The binder, an antibody Fv, covered a largely helical surface of a DUF1016 N-terminal domain-containing protein from Micrococcales, where aromatic and aliphatic side chains lay among polar and charged ones.

Target: MNELAVPANYPAVLADLRKRVRQARARTQRQVNAELVGLYWSIGTTILTQQNTAGWGAGVVEQLAMDLRATFPDMRGLSRRNLLYMRAFAAAWPEANMHEVVQQPVARNPLGPRHHPSRQARHPR

Starting design: VH: QVQLVESGAEVKKPGSSVKVSCKASGGSLEKYFVSWVRQAPGRGLEWMGRFWPMLDVANYAQNFPGRVTITADKSTSTVYMELRSLTSDDTAVYYCARSKVTPGATVWGQGTMVTVSS VL: AIRMTQSPSTLSASVGDRVTITCRASQTIRKRLAWYQQKPGKAPKLLIYDASSLESGVPSRFSGSGSGTEFTLTISSLQPDDFATYYCQQYYNILYSTFGQGTRLEIK

The two are predicted to dock like this:
Amino acid sequence: MNELAVPANYPAVLADLRKRVRQARARTQRQVNAELVGLYWSIGTTILTQQNTAGWGAGVVEQLAMDLRATFPDMRGLSRRNLLYMRAFAAAWPEANMHEVVQQPVARNPLGPRHHPSRQARHPR
Amino acid sequence: QVQLVESGAEVKKPGSSVKVSCKASGGSLEKYFVSWVRQAPGRGLEWMGRFWPMLDVANYAQNFPGRVTITADKSTSTVYMELRSLTSDDTAVYYCARSKVTPGATVWGQGTMVTVSS
Amino acid sequence: AIRMTQSPSTLSASVGDRVTITCRASQTIRKRLAWYQQKPGKAPKLLIYDASSLESGVPSRFSGSGSGTEFTLTISSLQPDDFATYYCQQYYNILYSTFGQGTRLEIK
């Protein structure tokens, strides 16, 4: 490398910017992960509730998986097997345990319920 | 019967990264949580993060801002933890642990000593 | 974040003693608490989950109790194999977990 190509302070500036970029990406990913956990818990809780109160059977869970995949074709993890795993997850984590996940009244949804933070999580990973 | 086998001890310089592997032997990590917990010499246990292989989601302790990434290779039943921007304060034994959807960790790796010396 | 505080930090006892270790949470964690035993150079071993449920293969002299913010681990008759460090862990919050700082149980 030609030493005249970069100033003497360049390595320190680059290291600082790398750190900032990594931290910002980690914060974004942390929020996406929290929203996905909340979503999967919500789906599992819904299945539990409907099976207990409305008599949903195994065939309904299969139909739900098919319909959700049709609606969100670029979202992975909406298989029947994963929906049943989400049900087991929700049974192990009662609603009171989830209260801490959504306690922040911050602008997580500044534009109302149609804002889709999880759309960024569908980017190629 | 199931064992978690971690990668070998590492000696690292400050500012570098380390990637520790955790492989399930005699079973699968599917349908489990996999957690990473570290312990500095003479100190207590510190939770670092958790990964759900079936859902492909990770959660991290906030005291590692942007420094920890947990990933998995489902074909080899292996989970990886990468810790970046190492300092001497990161010298510790790093454990992986497996728990069901209910969170008591019943299977632990043997621990990986990571030494960061300046 | 939920803080877990153990007491005492160190406990000296004799074989045959009844030993009690306390863990206090900074907010309610209901019964979402585990107890672990760790011996030097070894990984932790799960003893109690969900505050009071005994893990398979753990001797019945170990018991756990509590709910909300205060929890205890009791060893009814201390054996030589029980000298170790004990940790509580909360898993009430789905996004993270925290450990207590540990209680070292030593032979008197």
């Amino acid at each position: 490398m030609n030493e005249l190509a970069v100033p003497a302070n360049y390595p320190a500036v680059l290291a600082d910017l790398r750190k900032r970029v990594r931290q910002a990406r980690a914060r974004t990913q942390r929020q996406v992960n929290a929203e996905l956990v909340g979503l999967y818990w919500s789906i599992g809780t819904t299945i539990l509730t409907q099976q207990n109160t409305a008599g949903w059977g195994a065939g309904v869970v299969e139909q739900l998986a098919m319909d959700l995949r049709a609606t969100f074709p670029d979202m992975r993890g909406l298989s029947r097997r994963n929906l049943l795993y989400m049900r087991a997850f929700a049974a192990a984590w009662p609603e009171a345990n989830m209260h801490e996940v959504v306690q922040q009244p911050v602008a997580r949804n500044p534009l109302g319920p149609r804002h889709h933070p999880s759309r960024q999580a569908r980017h190629p990973r | 019967q199931v064992q978690l086998v971690e990668s070998g001890a590492e000696v690292k310089k400050p500012g570098s990264s380390v990637k520790v592997s955790c492989k399930a032997s005699g079973g699968s990590l599917e349908k489990y949580f996999v957690s990473w917990v570290r312990q500095a010499p003479g100190r207590g246990l510190e939770w670092m993060g958790r990964f759900w292989p079936m859902l492909d989601v990770a959660n991290y302790a906030q005291n590692f801002p942007g420094r920890v990434t947990i990933t998995a290779d489902k074909s080899t039943s292996t989970v990886y933890m990468e810790l970046r921007s190492l300092t001497s304060d990161d010298t510790a034994v790093y454990y992986c642990a497996r728990s069901k959807v209910t969170p008591g960790a019943t299977v632990w790796g043997q621990g990986t000593m990571v030494t960061v010396s300046s | 974040a939920i803080r877990m505080t153990q007491s005492p930090s160190t406990l000296s006892a004799s074989v045959g003693d009844r030993v009690t270790i306390t863990c206090r949470a900074s907010q309610t964690i209901r019964k979402r608490l585990a107890w672990y035993q760790q011996k030097p150079g070894k990984a932790p071993k799960l003893l109690i989950y969900d505050a009071s449920s005994l893990e398979s293969g753990v001797p019945s002299r170990f018991s756990g109790s509590g709910s909300g913010t205060e929890f205890t681990l009791t060893i009814s008759s201390l054996q030589p194999d029980d000298f170790a460090t004990y940790y509580c862990q909360q898993y009430y919050n789905i996004l993270y977990s925290t450990f207590g700082q540990g209680t070292r149980l030593e032979i008197k």

All structures and outcomes were computed predictions, not laboratory measurements. Heavy- and light-chain residues carry the prefixes H: and L:, target residues carry none, and numbering is sequential along each chain. Each round mutated the template, the best design so far, and was compared with it.

## Round 1

Taken together, H:V101L/L:N93S appeared to favor predicted binding and became the template. Leucine kept valine's contacts with Y85, A88 and F89 and its backbone hydrogen bond to W93, perhaps filling that hydrophobic patch more fully. L:S93, like the asparagine, only grazed the target. Neither mutation was tested alone.

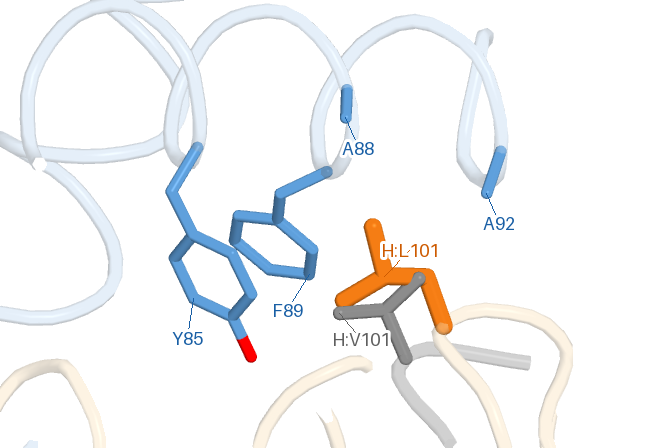
H:V101L near target Y85, A88, F89 and A92, with the old side chain gray, the new one orange and target residues blue. Only one of the repeated predictions is pictured each time, with dashes for its possible hydrogen bonds; the description keeps to bonds found in a majority of the models.

## Round 2

Against the target, H:F33I/H:W52F made for a better predicted binder and was carried forward. Both side chains shrank: H:I33 kept W93 but left F89, while H:F52 kept F89 but left V37. A backbone hydrogen bond to W93 formed at L:Y91 as that from H:L101 disappeared. Less bulk may have let neighboring loops settle differently.

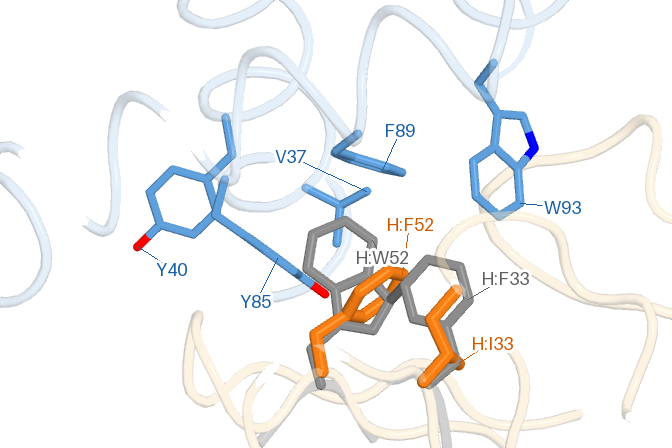
H:F33I/H:W52F near target V37, F89 and W93.

## Round 3

Predicted binding, given H:E30D/H:M54Q, stayed level, and the template was retained. The shorter acid preserved the salt bridge with R81. Glutamine still lay against Y85 and hydrogen-bonded to N82 and the R81 backbone, possibly offsetting the loss of methionine's packing against R81.

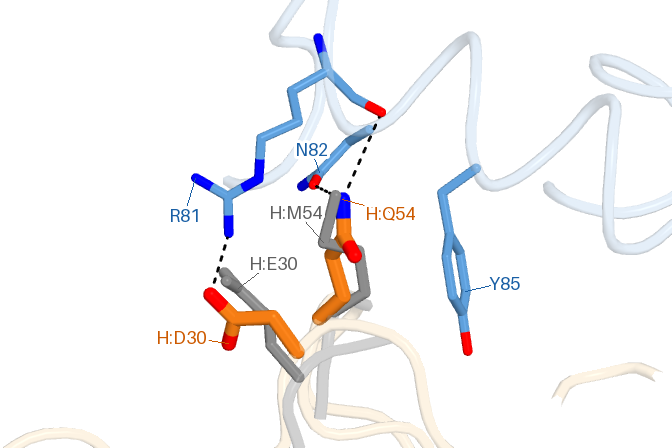
H:E30D/H:M54Q near target R81, N82 and Y85.

## Round 4

For the H:I33L/L:R32G variant, the interface was predicted to bind worse, so the template stood. H:L33 still met W93, but glycine lost arginine's hydrogen bond to the A92 backbone and its contact with W93, and the binder shifted. Removing that long side chain seemed the likelier cause.

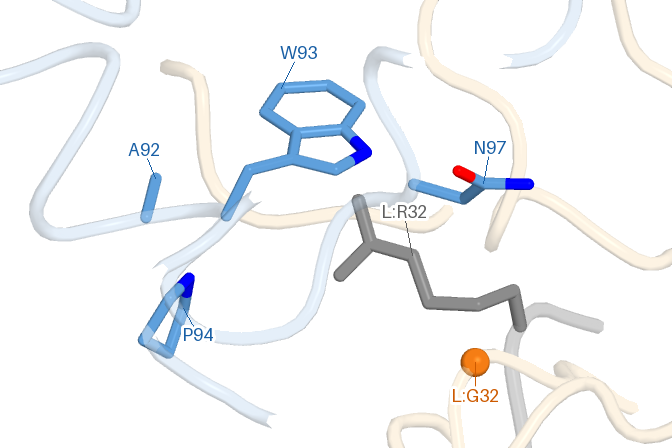
L:R32G near target A92, W93, P94 and N97.

## Round 5

As a pair, H:L101M/L:R32I appeared to disfavor modelled binding and was discarded. Methionine reached the same residues as leucine, whereas L:I32 made no lasting contact. Isoleucine lacks arginine's reach and side-chain hydrogen-bond donors, again suggesting that the links to A92 and W93 mattered.

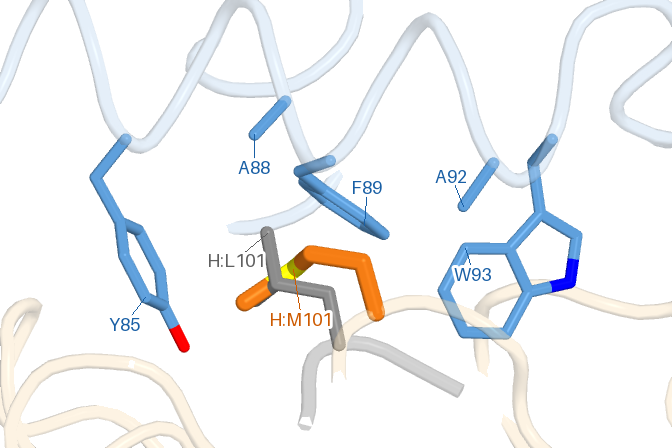
H:L101M near target Y85, A88 and F89.

## Round 6

H:L55F/H:V57I made for an essentially unchanged binder in the prediction and was not adopted. Phenylalanine added F89 to leucine's contacts with Y40, Y85 and M86. H:I57 exchanged V37 for Y40, and H:I33 lost W93, so gains and losses may have cancelled.

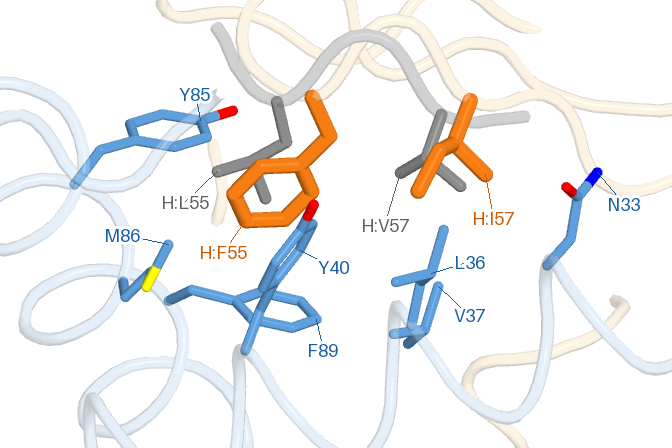
H:L55F/H:V57I near target N33, L36, Y40, Y85 and F89.

## Round 7

With H:L55F/H:P103S, predicted binding rose, giving a new template. H:F55 again reached F89, placing a ring among the target's aromatics. Serine gave up proline's contact with W93, but H:L101 now touched that residue and L:I94 regained F89. The benefit could have come from either mutation or their combination.

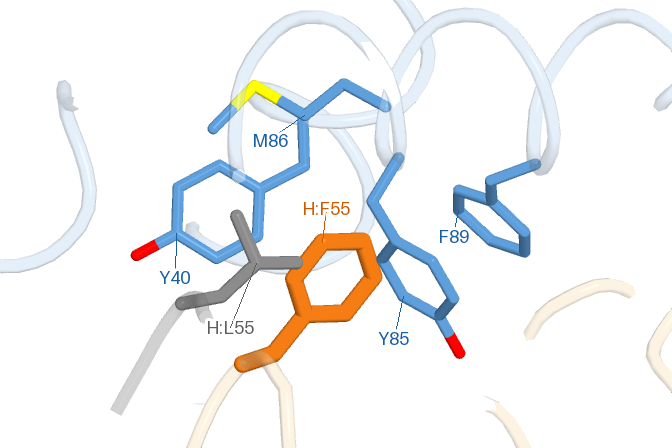
H:L55F near target Y40, Y85, M86 and F89.

## Round 8

For H:M54Q/L:Y92W, the modelled interface bound worse, and the template was kept. Glutamine hydrogen-bonded to N82 but lost methionine's packing against R81 and N82. Tryptophan retained tyrosine's contacts with W93 and N97 and added E95. The contacts did not reveal which mutation was responsible.

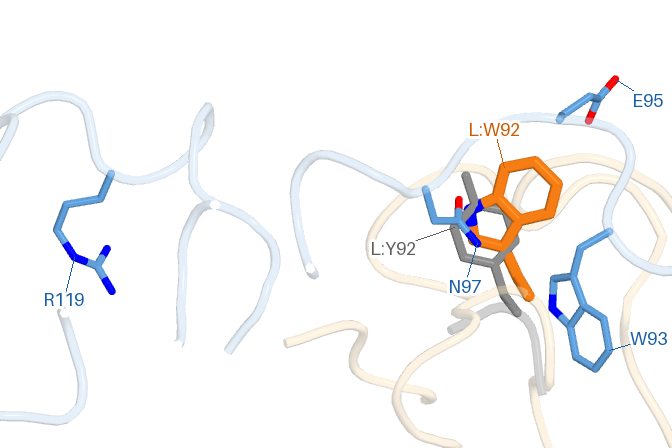
L:Y92W near target W93, E95 and N97.

## Round 9

Taken together, H:L101Y/L:Q27T appeared to strongly disfavor predicted binding and was set aside. Tyrosine lost Y85 and A88 and met A92 instead; the binder moved, and H:M54 left R81 and N82. L:27 had no stable contact before or after, so a poor fit of the bulky ring was the likelier explanation.

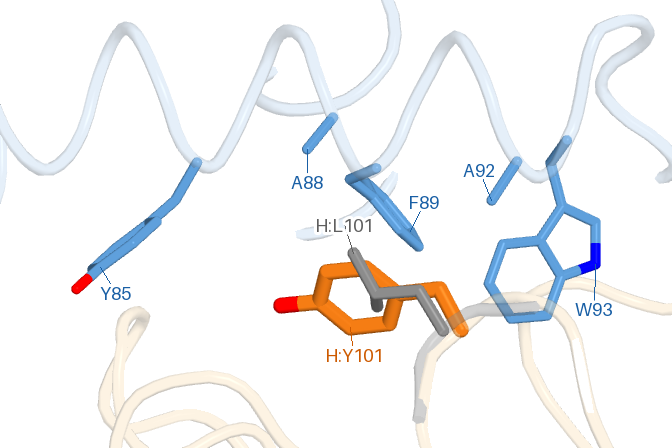
H:L101Y near target Y85, A88, A92 and W93, with the old binder overlaid on the new pose.

## Round 10

H:L101I/L:S93T made for a far worse predicted binder and was not kept. Isoleucine traded A88 for A92, threonine lost serine's hydrogen bonds to W93 and E100, and the pose changed. Both new side chains branch next to the backbone, which may have been hard to accommodate despite their conservative chemistry.

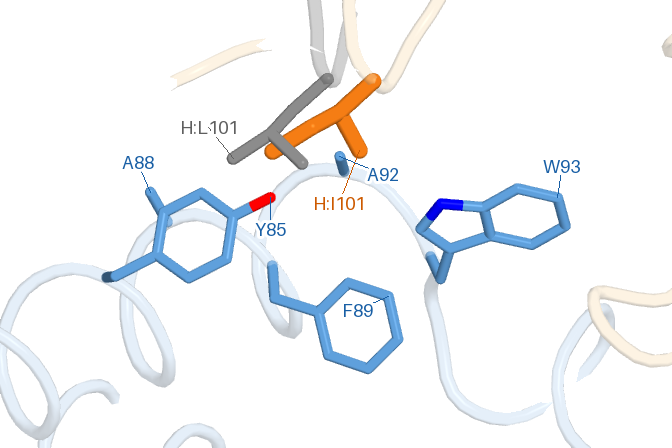
H:L101I near target A88, F89 and A92.

## Round 11

Computed binding, given L:S93Y/L:L95F, dropped sharply, leaving the template in place. Tyrosine lay against V101 without serine's hydrogen bonds, while phenylalanine kept A34 and V37 but swapped Q104 for M98 and V102. The binder shifted, and L:R32 and L:Y91 lost their links to W93, suggesting that CDR-L3 had become too bulky.

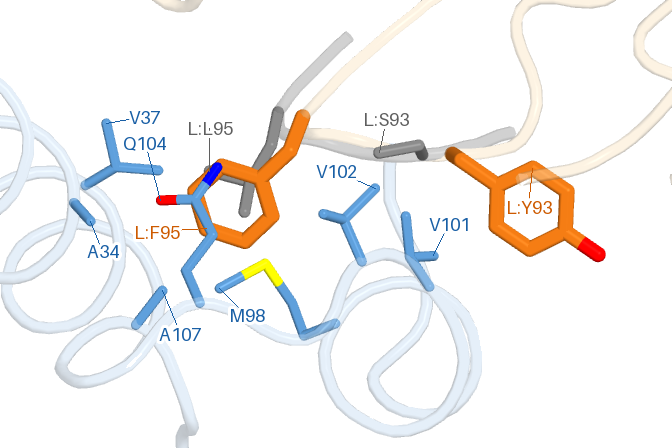
L:S93Y/L:L95F near target A34, V37, M98 and V101.

## Round 12

The H:K31G/H:F55L interface was predicted to bind worse, and the pair was discarded. Glycine only brushed Y85, where lysine had packed, and the return to leucine removed a contact with F89. This was consistent with a useful ring at H:55, although losing the lysine could also have mattered.

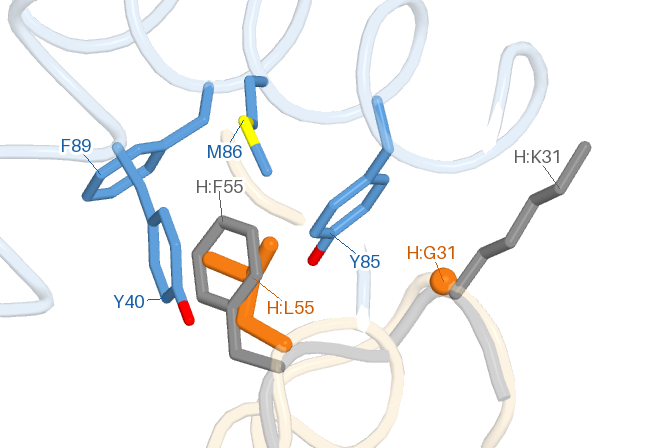
H:K31G/H:F55L near target Y40, Y85, M86 and F89.

## Round 13

In combination, H:I33W/L:Y92H appeared to disfavor modelled binding severely, so the template stood. Tryptophan added F89, while histidine kept the backbone hydrogen bond to W93 but lost N97. L:R32 also left W93. Crowding at H:33 and reduced packing at L:92 were both plausible causes.

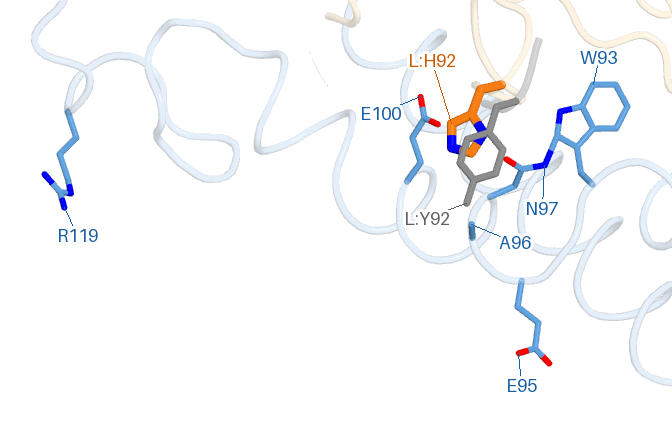
L:Y92H near target W93, E95 and N97.

## Round 14

Against the target, H:L101P/L:L95N made for a much worse predicted binder and was set aside. Proline lost Y85, A88 and F89, and the polar asparagine left A34, V37 and Q104 for V101. The binder shifted, probably because two hydrophobic footholds were disrupted at once.

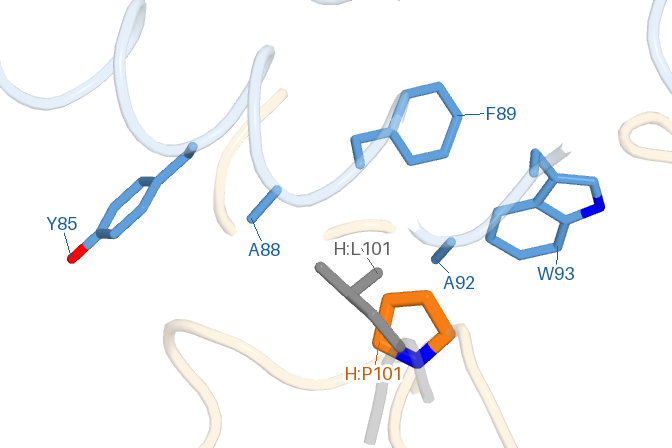
H:L101P near target Y85, A88, F89 and W93.

## Round 15

With H:E30R/H:N59Y, predicted binding dropped, and the template was retained. H:R30 replaced the salt bridge with a positive charge beside R81, a likely repulsion. H:Y59 engaged target R30, A34 and E100 where asparagine had made only glancing contacts, but the pose changed and L:S93 lost its bond to E100.

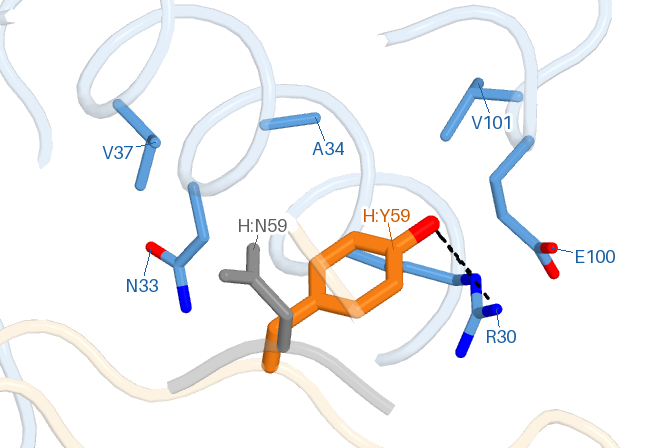
H:N59Y near target R30, A34 and E100.

## Round 16

For the L:Y91R/L:I94W variant, the modelled interface bound worse, and neither mutation was kept. Arginine preserved the backbone hydrogen bond to W93. Tryptophan retained V37, F89, W93 and V101 but lost W41. The binder moved and L:S93 released E100, perhaps because the larger ring fitted less well.

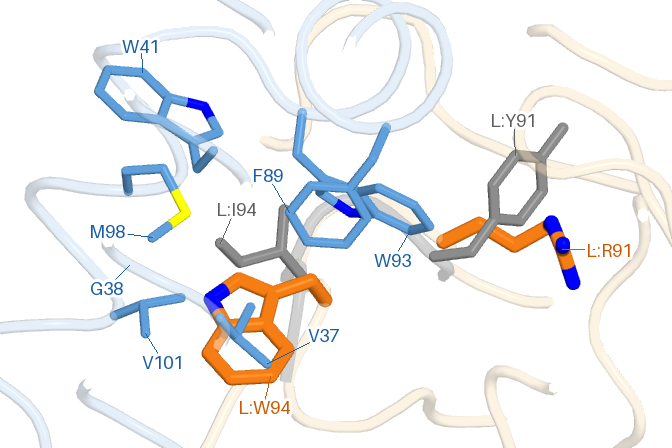
L:Y91R/L:I94W near target V37, W41, F89 and W93.

## Round 17

Taken together, H:R50K/H:L101M appeared to strongly disfavor predicted binding and was discarded. Methionine kept all of leucine's partners, and lysine lost only a faint contact with V37. The pose shifted and L:I94 left W41, but the contacts did not explain so large a decline.

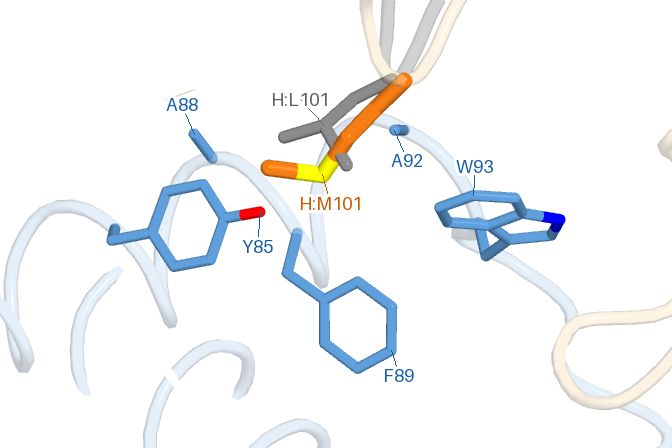
H:L101M near target Y85, A88, F89 and W93.

## Final design and target preferences

The best design came from round 7 and carried H:F33I/H:W52F/H:L55F/H:V101L/H:P103S/L:N93S. It was predicted to bind far better than the start, with moderate confidence in the modelled interface.

Final design: VH: QVQLVESGAEVKKPGSSVKVSCKASGGSLEKYIVSWVRQAPGRGLEWMGRFFPMFDVANYAQNFPGRVTITADKSTSTVYMELRSLTSDDTAVYYCARSKLTSGATVWGQGTMVTVSS VL: AIRMTQSPSTLSASVGDRVTITCRASQTIRKRLAWYQQKPGKAPKLLIYDASSLESGVPSRFSGSGSGTEFTLTISSLQPDDFATYYCQQYYSILYSTFGQGTRLEIK

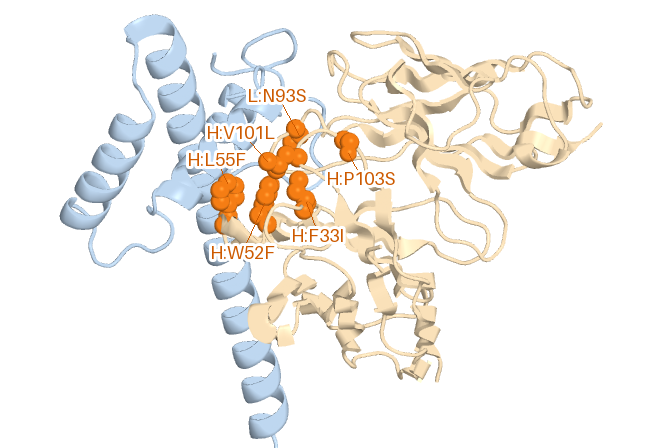
The final complex, with the target pale blue, the binder pale orange and side chains that differ from the start as orange spheres.

The predictions favored closely fitted hydrophobic side chains around Y85, F89 and W93: leucine at H:101, isoleucine at H:33 and L:94, and phenylalanine at H:52 and H:55, with leucine at L:95 covering A34 and V37. Around this core, they favored an acid at H:30 facing R81, arginine at L:32 reaching the A92 backbone, and a small serine at L:93 bonding to E100, while the backbone of L:91 to L:93 held W93.

Because mutations came in pairs, these individual preferences remained inferences. The predictions argued against replacing H:L101, even with similar residues, shortening L:R32, placing a positive charge beside R81, or introducing large rings at H:33 or L:93 to L:95.